Biochemist: The target is preprotein translocase subunit SecB from Bacteroidota, possibly a single domain of it, and the binder is a nanobody. Residues are numbered sequentially along each chain as shown, not by an antibody scheme.

Target sequence: MEKAAFTLTNYQFEKVNIDLTQHTSNDLLLDFDPKGAYINQESVYELTFVVTIFVQGQTAPFVLVQCKGWFNFENLSSYEAIPDYFYRNAIAILFPYVRAYVSLVTTQANVPGVIIPTLNLSGLEGSLKNNTTQK

Starting binder sequence: QVQLQESGGGLVQAGGSLRLSCAASGRILFPITMGWFRQAPGTEREFVAAISRSDGSTYYADSVKGRFTISIDKAKNTVYLQMNSLKPEDTAVYYCAAGAGDIYGPDWDYWGQGTQVTVSS

Predicted starting complex, target first:
Amino acid sequence: MEKAAFTLTNYQFEKVNIDLTQHTSNDLLLDFDPKGAYINQESVYELTFVVTIFVQGQTAPFVLVQCKGWFNFENLSSYEAIPDYFYRNAIAILFPYVRAYVSLVTTQANVPGVIIPTLNLSGLEGSLKNNTTQK
Amino acid sequence: QVQLQESGGGLVQAGGSLRLSCAASGRILFPITMGWFRQAPGTEREFVAAISRSDGSTYYADSVKGRFTISIDKAKNTVYLQMNSLKPEDTAVYYCAAGAGDIYGPDWDYWGQGTQVTVSS
């Protein structure tokens, strides 16, 4: 089976919110929310990856970071031909940028910097695929 | 570092019910998948149930389907295992687990200390 080639061509942090009034403890919960959109006319996949950080037990976030990444495909015939491994690989490609940015914004806010651990996020593959739409 | 603490184990008669709880604690929590395993003496630890925090998907071992229900309280970062119609064969130490892998896989990074469930005939 011929492998579809894809490349992250750009990324952008669209939304960054840090609310120090919600930073009442260093016991944190990280929530990951990946969503996608395939733009048929350009053969471009748009990954929107939101990381939200709460102090444990609170419902209002301490940090929210929304990152969008754009992926171009080679040799992709249609939306339906997107291989399942793309979804987990796209997250893995974008995640280091998001991790670095979370560390940057928390350190610059002069609180203990939040270092998201290096993890295998393959468990988000199904969620991303199920939350991908066509444009 | 993530720590998992189970509770709710105990002694129950066959046909009875128990509800296990597992609270995650630590400085930084990021459980994508949480689940339950069990181990009877002299056996390998076996999978019981898993739930995805991200989309709520669940998966059960065949031996517990229809009797056990896994659920999660995202705000409390706590996973539950409702065990109904208990059998003596369900006697084991039950372990909570959490990880970043999918609900079918073995990528479980964090483990609790276990809680004993004993089902008497």

Everything said here about structure and binding is computed by a structural model rather than measured, so the effects are likely but unverified. The first mutation is p.Phe30Pro, in CDR1 of the binder. Does it improve the binder's affinity for the target?

Structural biologist: Yes, predicted affinity improves, and this mutant becomes the current lead. In the starting design the model finds no settled placement for the binder, so Phe30 has no dependable contact to describe. With proline there, the complex settles and Pro30 rests against the target's Leu119. Proline is compact and nonpolar, which probably suits a leucine neighbour better than the larger aromatic ring did.

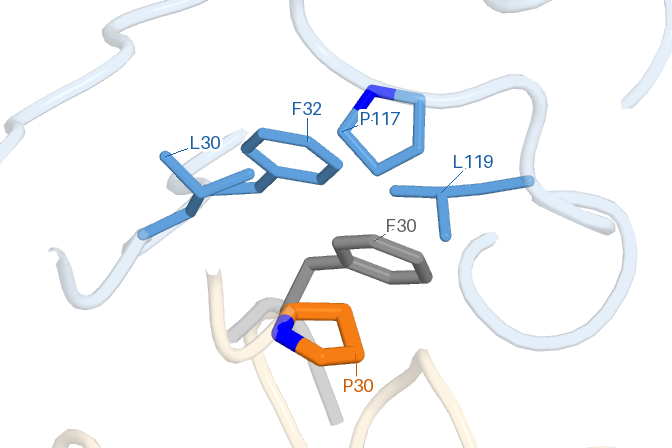
Close-up of p.Phe30Pro, with the old side chain in gray, the new one in orange and the target's Leu30, Phe32, Pro117 and Leu119 in blue. In every panel, a dashed line is a polar contact in that particular model; only those that persist from model to model count as bonds in the text.

Biochemist: Next is p.Asp107Ser, in CDR3. Summarise its binding consequence for the target.

Structural biologist: Unaltered binding is predicted, so the current lead stays as it was. Asp107 hydrogen-bonds to the target's Asn120 and Ser122 and also lies against Asn120. Ser107 keeps only the contact with Asn120. Since losing both hydrogen bonds and a negative charge costs nothing overall, those bonds probably contribute little to the predicted binding.

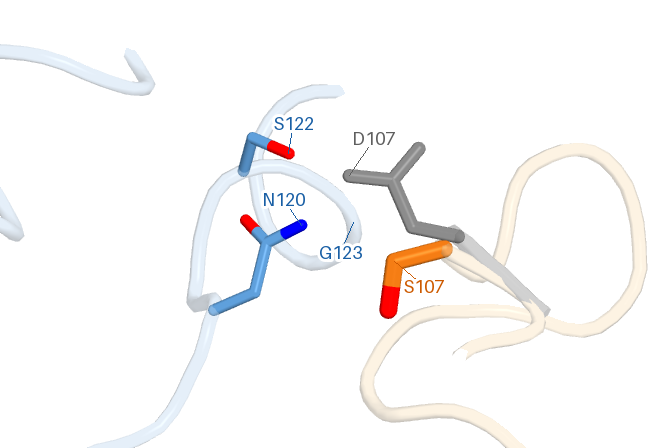
Close-up of p.Asp107Ser, with the target's Asn120, Ser122 and Gly123.

Biochemist: Back in CDR1, is the p.Leu29Phe mutant a stronger or weaker binder than the current lead?

Structural biologist: Weaker, by prediction, and it is set aside. Leu29 pairs backbone to backbone with the target's Leu28 and Leu30, while its side chain sits against the target's Leu29 and Gln56. With phenylalanine the model no longer settles on a binding arrangement, so none of those contacts can be relied on. Both side chains are hydrophobic, so the likelier problem is the size of the aromatic ring.

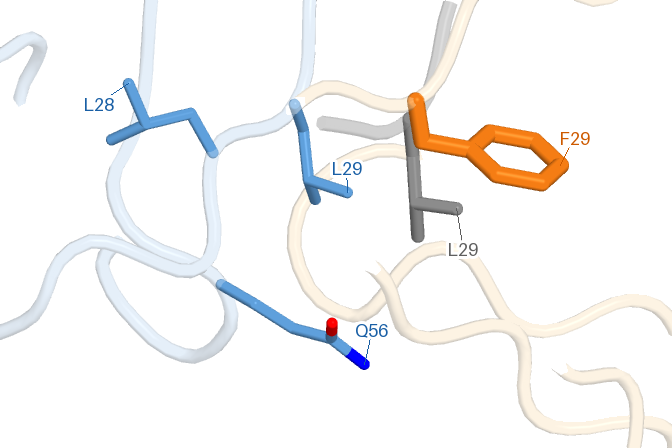
Close-up of p.Leu29Phe, with the target's Leu28, Leu29 and Gln56.

Biochemist: Is binding gained or reduced with p.Ser54Gly, in CDR2?

Structural biologist: Reduced, according to the model, so the lead is unchanged. Ser54 has only a marginal contact with the target's Asp31, and the glycine mutant has no settled placement at all. Glycine removes a small polar side chain, but so slight a contact hardly explains the loss.

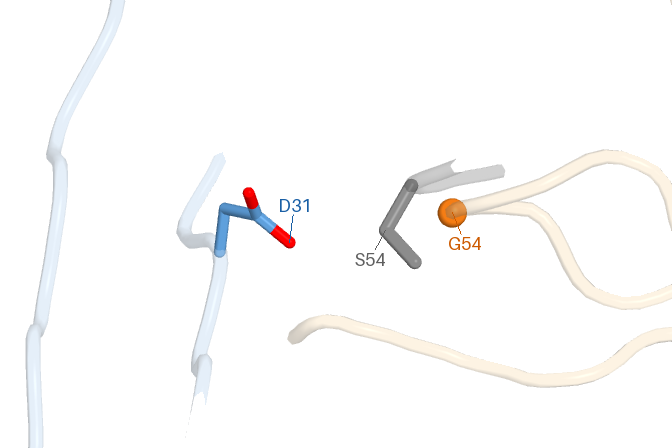
Close-up of p.Ser54Gly, with the target's Asp31.

Biochemist: What about p.Ile32Leu, in CDR1: does affinity for the target improve?

Structural biologist: Yes, the predicted affinity is better, and Leu32 is carried forward in the new lead. The contacts don't explain why. Neither Ile32 nor Leu32 has a steady contact with the target, and the two side chains are equally hydrophobic and similar in size. Any benefit may be indirect, through the shape of the binder's own loop, but the contacts cannot confirm that.

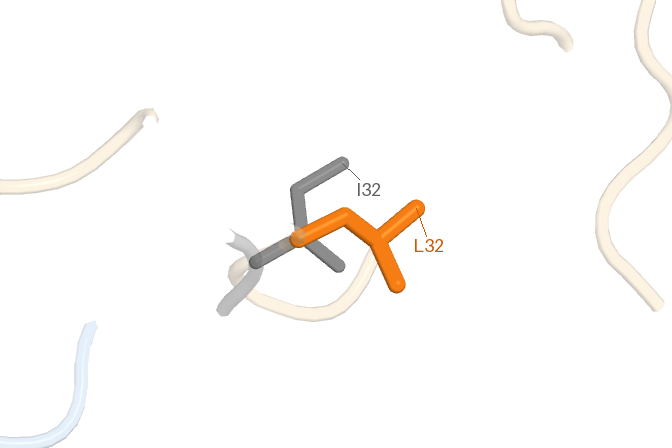
Close-up of p.Ile32Leu, with no target residue close enough to be drawn.

Biochemist: Position 30 again, now with a branched aliphatic side chain. Summarise the binding consequence of p.Pro30Val.

Structural biologist: Reduced binding is predicted, and Pro30 stays. Proline rests against the target's Leu119; with valine the placement becomes unsettled and that contact is no longer dependable. Valine is also small and nonpolar, so hydrophobicity alone does not seem to be enough here. Proline's rigidity may be part of what the position needs.

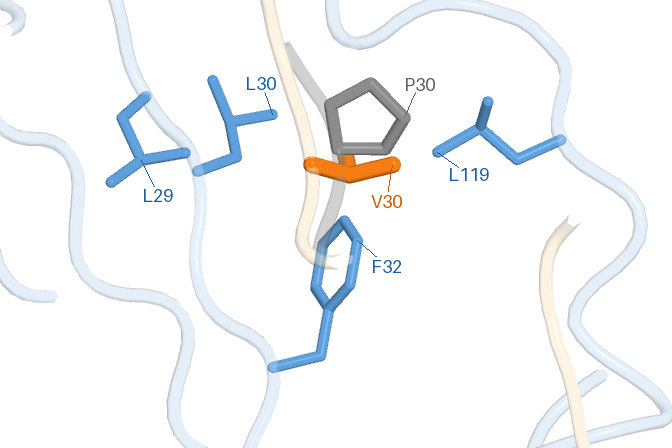
Close-up of p.Pro30Val, with the target's Leu29, Leu30, Phe32 and Leu119.

Biochemist: In CDR3, is the p.Ala100Thr mutant stronger or weaker than the current lead?

Structural biologist: Stronger, by prediction, so it becomes the new lead. Ala100 only grazes the target's Asn120 and Gly123. Thr100 makes a hydrogen bond from its side chain to the backbone of Asn120, and the binder's Asp109 gains a hydrogen bond to Asn120 as well. The likely reason is that threonine brings a hydroxyl group, which alanine lacks, to a polar stretch of the target.

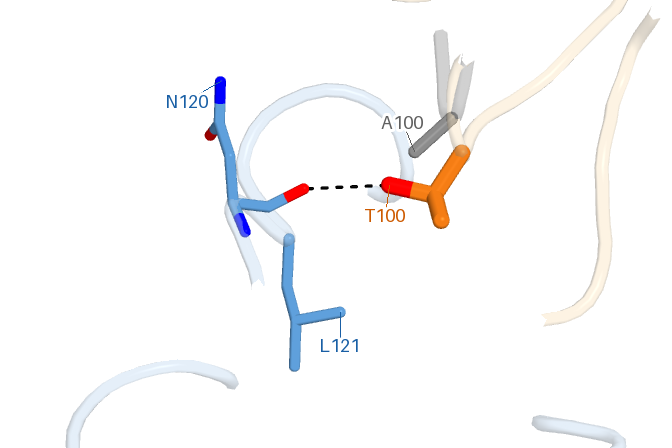
Close-up of p.Ala100Thr, with the target's Asn120 and Leu121.

Biochemist: Its neighbour is next. Is binding gained or reduced with p.Gly101Tyr?

Structural biologist: Reduced, the model suggests, so Gly101 remains in the lead. Gly101 has only slight contact with the target's Gly123 and Leu124. Tyr101 lies more firmly against Gly123, yet the binder's Asp107 loses its contact with Asn120. A plausible reading is that so large a side chain disturbs the fit of CDR3 around it, outweighing the contact it gains.

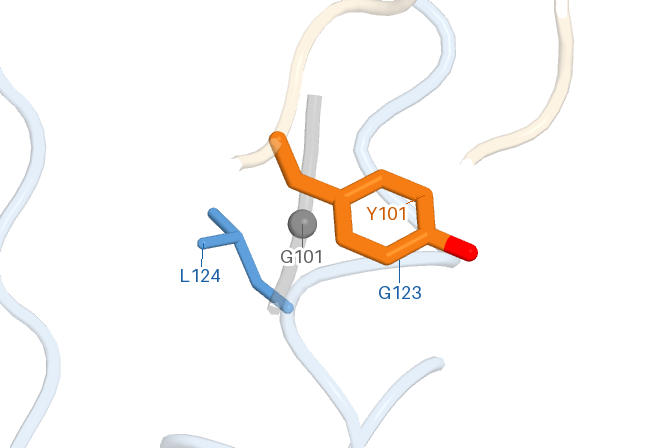
Close-up of p.Gly101Tyr, with the target's Gly123 and Leu124.

Biochemist: Does p.Pro30Ser improve affinity for the target?

Structural biologist: No, predicted affinity drops sharply, and the lead keeps its proline. Pro30 sits against the target's Leu119, whereas the serine mutant has no settled placement. Serine is small and polar, so it is probably a poor partner for a leucine side chain.

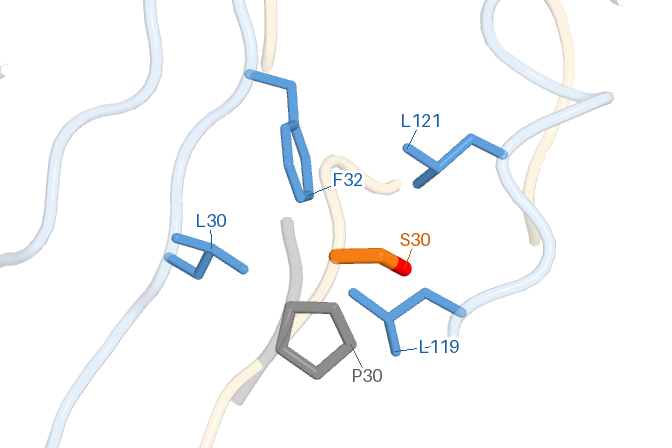
Close-up of p.Pro30Ser, with the target's Leu30, Phe32, Leu119 and Leu121.

Biochemist: Now p.Asp102Asn, in CDR3, which removes a negative charge but hardly changes the size. Summarise its consequence for binding.

Structural biologist: Weakened binding is predicted, so Asp102 stays. The residue's own contact is the same before and after: a backbone-to-backbone hydrogen bond with the target's Gly123. The losses are elsewhere, where the binder's Asn77 no longer hydrogen-bonds to Gln56 and Asp109 no longer hydrogen-bonds to Asn120. The lost charge may matter, but the contacts at position 102 itself don't show how.

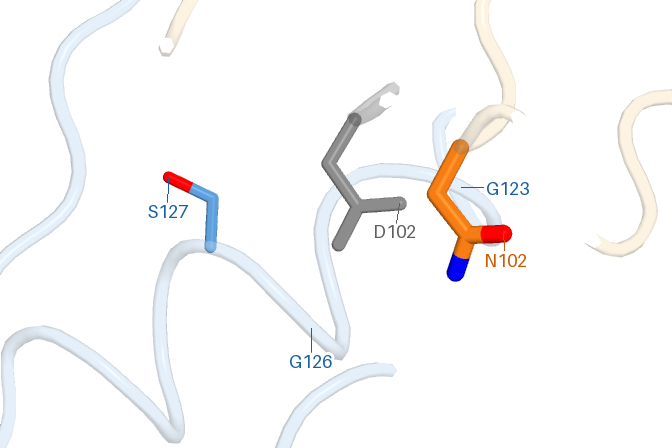
Close-up of p.Asp102Asn, with the target's Gly123, Gly126 and Ser127.

Biochemist: At the end of CDR1, is the p.Thr33Asn mutant a stronger or weaker binder than the current lead?

Structural biologist: Stronger, by prediction, and Asn33 joins the lead. Thr33 has no steady contact with the target, and Asn33 has only a faint one with Gly123. The larger changes are in CDR3: Thr100 now pairs backbone to backbone with Gly123, while Asp102 forms a salt bridge with the target's Arg88 and a hydrogen bond from its backbone to Ser122. Some contacts are lost in exchange, namely Ile28 against Pro117, Arg53 against Leu29, and the hydrogen bond from Asn77 to Gln56. The gain probably comes from the better-anchored CDR3, with opposite charges meeting at Arg88, rather than from Asn33's own contact.

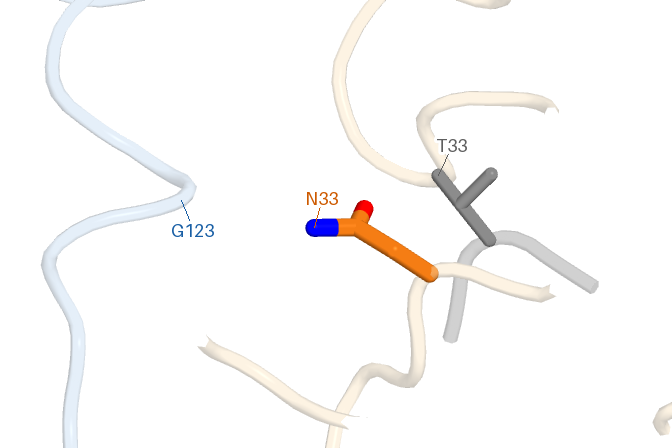
Close-up of p.Thr33Asn, with the target's Gly123.

Biochemist: Position 30 with a large aromatic side chain: is binding gained or reduced with p.Pro30Tyr?

Structural biologist: Reduced, and by a wide margin in the model's estimate; Pro30 is retained. Tyr30 actually touches more of the target, lying against Leu30, Pro117 and Leu119 where proline meets only Leu119. However, the binder's Arg27 loses its hydrogen bond to the backbone of Asn26, and Asp102 loses its backbone hydrogen bond to Ser122. Tyrosine's bulk probably forces neighbouring parts of the binder out of position, so extra contact at one residue does not mean better binding overall.

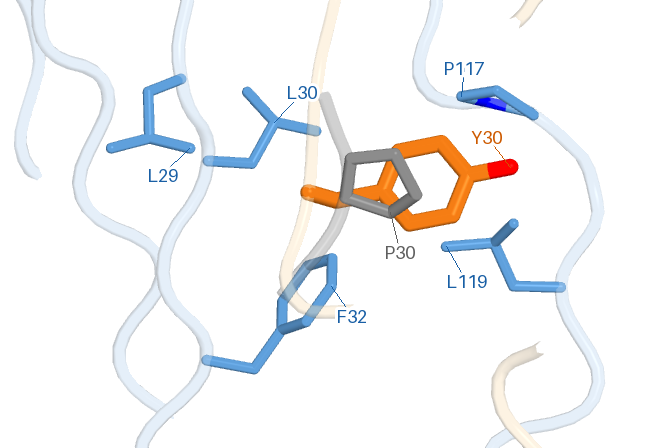
Close-up of p.Pro30Tyr, with the target's Leu29, Leu30, Phe32, Pro117 and Leu119.

Biochemist: The lead has changed since p.Leu29Phe was first tried. Does that mutation improve affinity in the present background?

Structural biologist: No, predicted affinity falls a long way, and Leu29 stays. This time the complex does settle. Phe29 keeps the backbone pairing with the target's Leu28 and Leu30, but its side chain moves from Gln56 to the target's Leu29. In the binder's framework, Ala75 gains a backbone pairing with the target's Gly57, and Asn77 gains contacts with Leu29 and Gln56. Against that, Gly26 loses its backbone hydrogen bond to Gln56, Arg27 its bond to the backbone of Asn26, and Thr100 its backbone pairing with Gly123. As before, the larger ring is the likely cause, apparently shifting the binder rather than breaking the pairing at position 29.

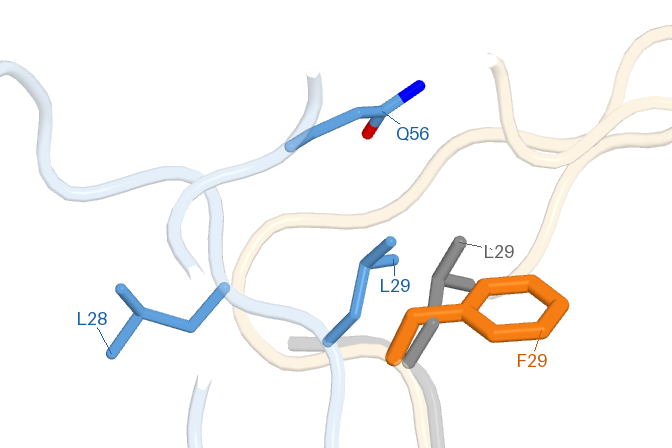
Close-up of p.Leu29Phe in the newer background, with the target's Leu28, Leu29 and Gln56.

Biochemist: Summarise the binding consequence of p.Pro31Val, the next residue along CDR1.

Structural biologist: Poorer binding is predicted, so Pro31 is kept. Proline rests against the target's Leu30 and Phe32. Val31 lies instead against Leu29 and Asp31 and adds a backbone pairing with Leu30, while Asp102 loses its backbone hydrogen bond to Ser122. One likely factor is that a nonpolar side chain has exchanged a hydrophobic neighbour, Phe32, for a charged one, Asp31.

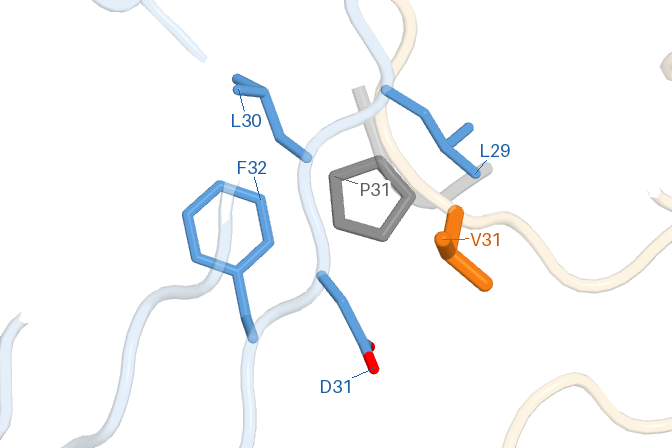
Close-up of p.Pro31Val, with the target's Leu29, Leu30, Asp31 and Phe32.

Biochemist: Is the p.Ile28Leu mutant, also in CDR1, stronger or weaker than the current lead?

Structural biologist: Neither; it is predicted to be about on par, so the lead stands with Ile28. Both side chains sit against the target's Leu28 and Leu30, and leucine also reaches Val114. Nearby, Arg27 gains a salt bridge with the target's Asp27 but loses its hydrogen bond to the backbone of Asn26. Isoleucine and leucine are alike in size and hydrophobicity, which fits the even result.

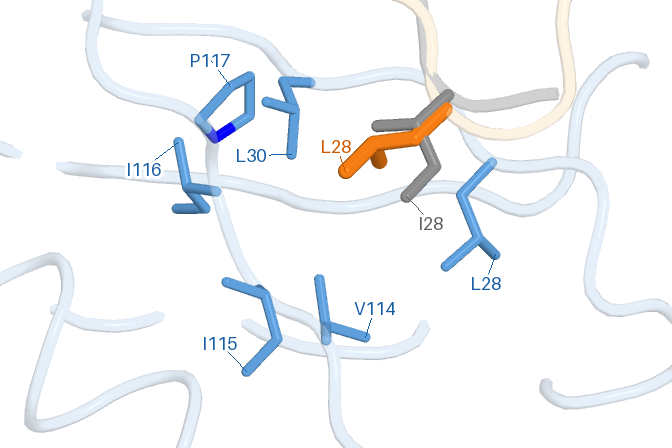
Close-up of p.Ile28Leu, with the target's Leu28, Leu30, Val114, Ile115, Ile116 and Pro117.

Biochemist: Position 101 again, this time with a single methyl group added. Is binding gained or reduced with p.Gly101Ala?

Structural biologist: Gained, by prediction, and the mutation is carried forward. Gly101 pairs backbone to backbone with the target's Asn120. Ala101 keeps that pairing and also rests against Asn120. Around it, Thr100 gains contacts with Leu119 and Leu121, and Asp102 with Ser122. Alanine is probably large enough to add contact yet small enough to leave the backbone pairing intact.

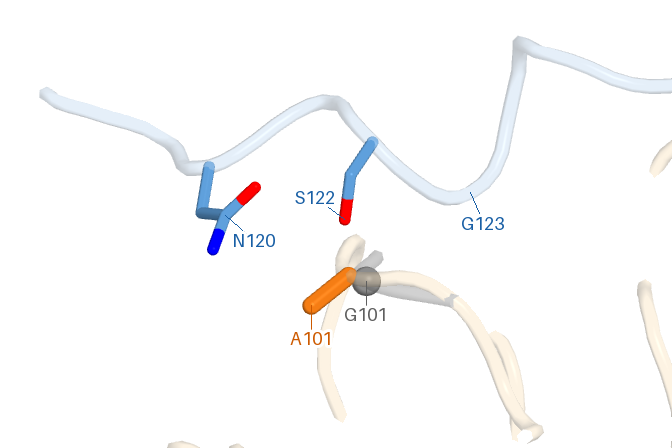
Close-up of p.Gly101Ala, with the target's Asn120, Ser122 and Gly123.

Biochemist: Which design is the best overall, and how does it compare with the start?

Structural biologist: It is this last lead, carrying p.Phe30Pro + p.Ile32Leu + p.Thr33Asn + p.Ala100Thr + p.Gly101Ala. It is predicted to bind far better than the starting design, and the model now places it with confidence.

Final binder sequence: QVQLQESGGGLVQAGGSLRLSCAASGRILPPLNMGWFRQAPGTEREFVAAISRSDGSTYYADSVKGRFTISIDKAKNTVYLQMNSLKPEDTAVYYCAAGTADIYGPDWDYWGQGTQVTVSS

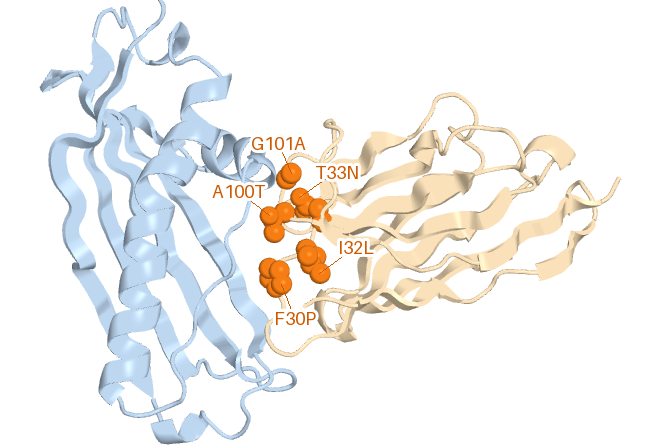
The whole final complex, with the target in pale blue, the binder in pale orange and the side chains that differ from the start as orange spheres.

Biochemist: What, then, does this target want from a binder?

Structural biologist: The predictions favor two contact regions. In CDR1, residues 26 to 31 run along the target's Leu28 to Phe32 strand and reach Gln56 and Leu119. Position 28 accepts isoleucine or leucine equally. Position 29 wants leucine, as phenylalanine loses in both backgrounds. Position 30 wants proline: phenylalanine, valine, serine and tyrosine all do worse, so neither hydrophobicity nor added contact is sufficient there. Position 31 also favors proline over valine.

In CDR3, residues 100 to 102 meet the target's Leu119 to Gly123 and Arg88. Threonine is favored at 100 for its side-chain hydrogen bond, and a small residue at 101, with alanine ahead of glycine and tyrosine worse than glycine. Aspartate is favored at 102, where its charge can pair with Arg88, although that salt bridge appears only after asparagine is introduced at 33. Position 107 tolerates aspartate or serine.

Leucine at 32, asparagine at 33 and serine at 54 are also favored, but their own contacts are faint or absent, so the reasons remain uncertain. The main things to avoid are bulky aromatics at 29, 30 and 101, a polar serine at 30, and loss of the negative charge at 102.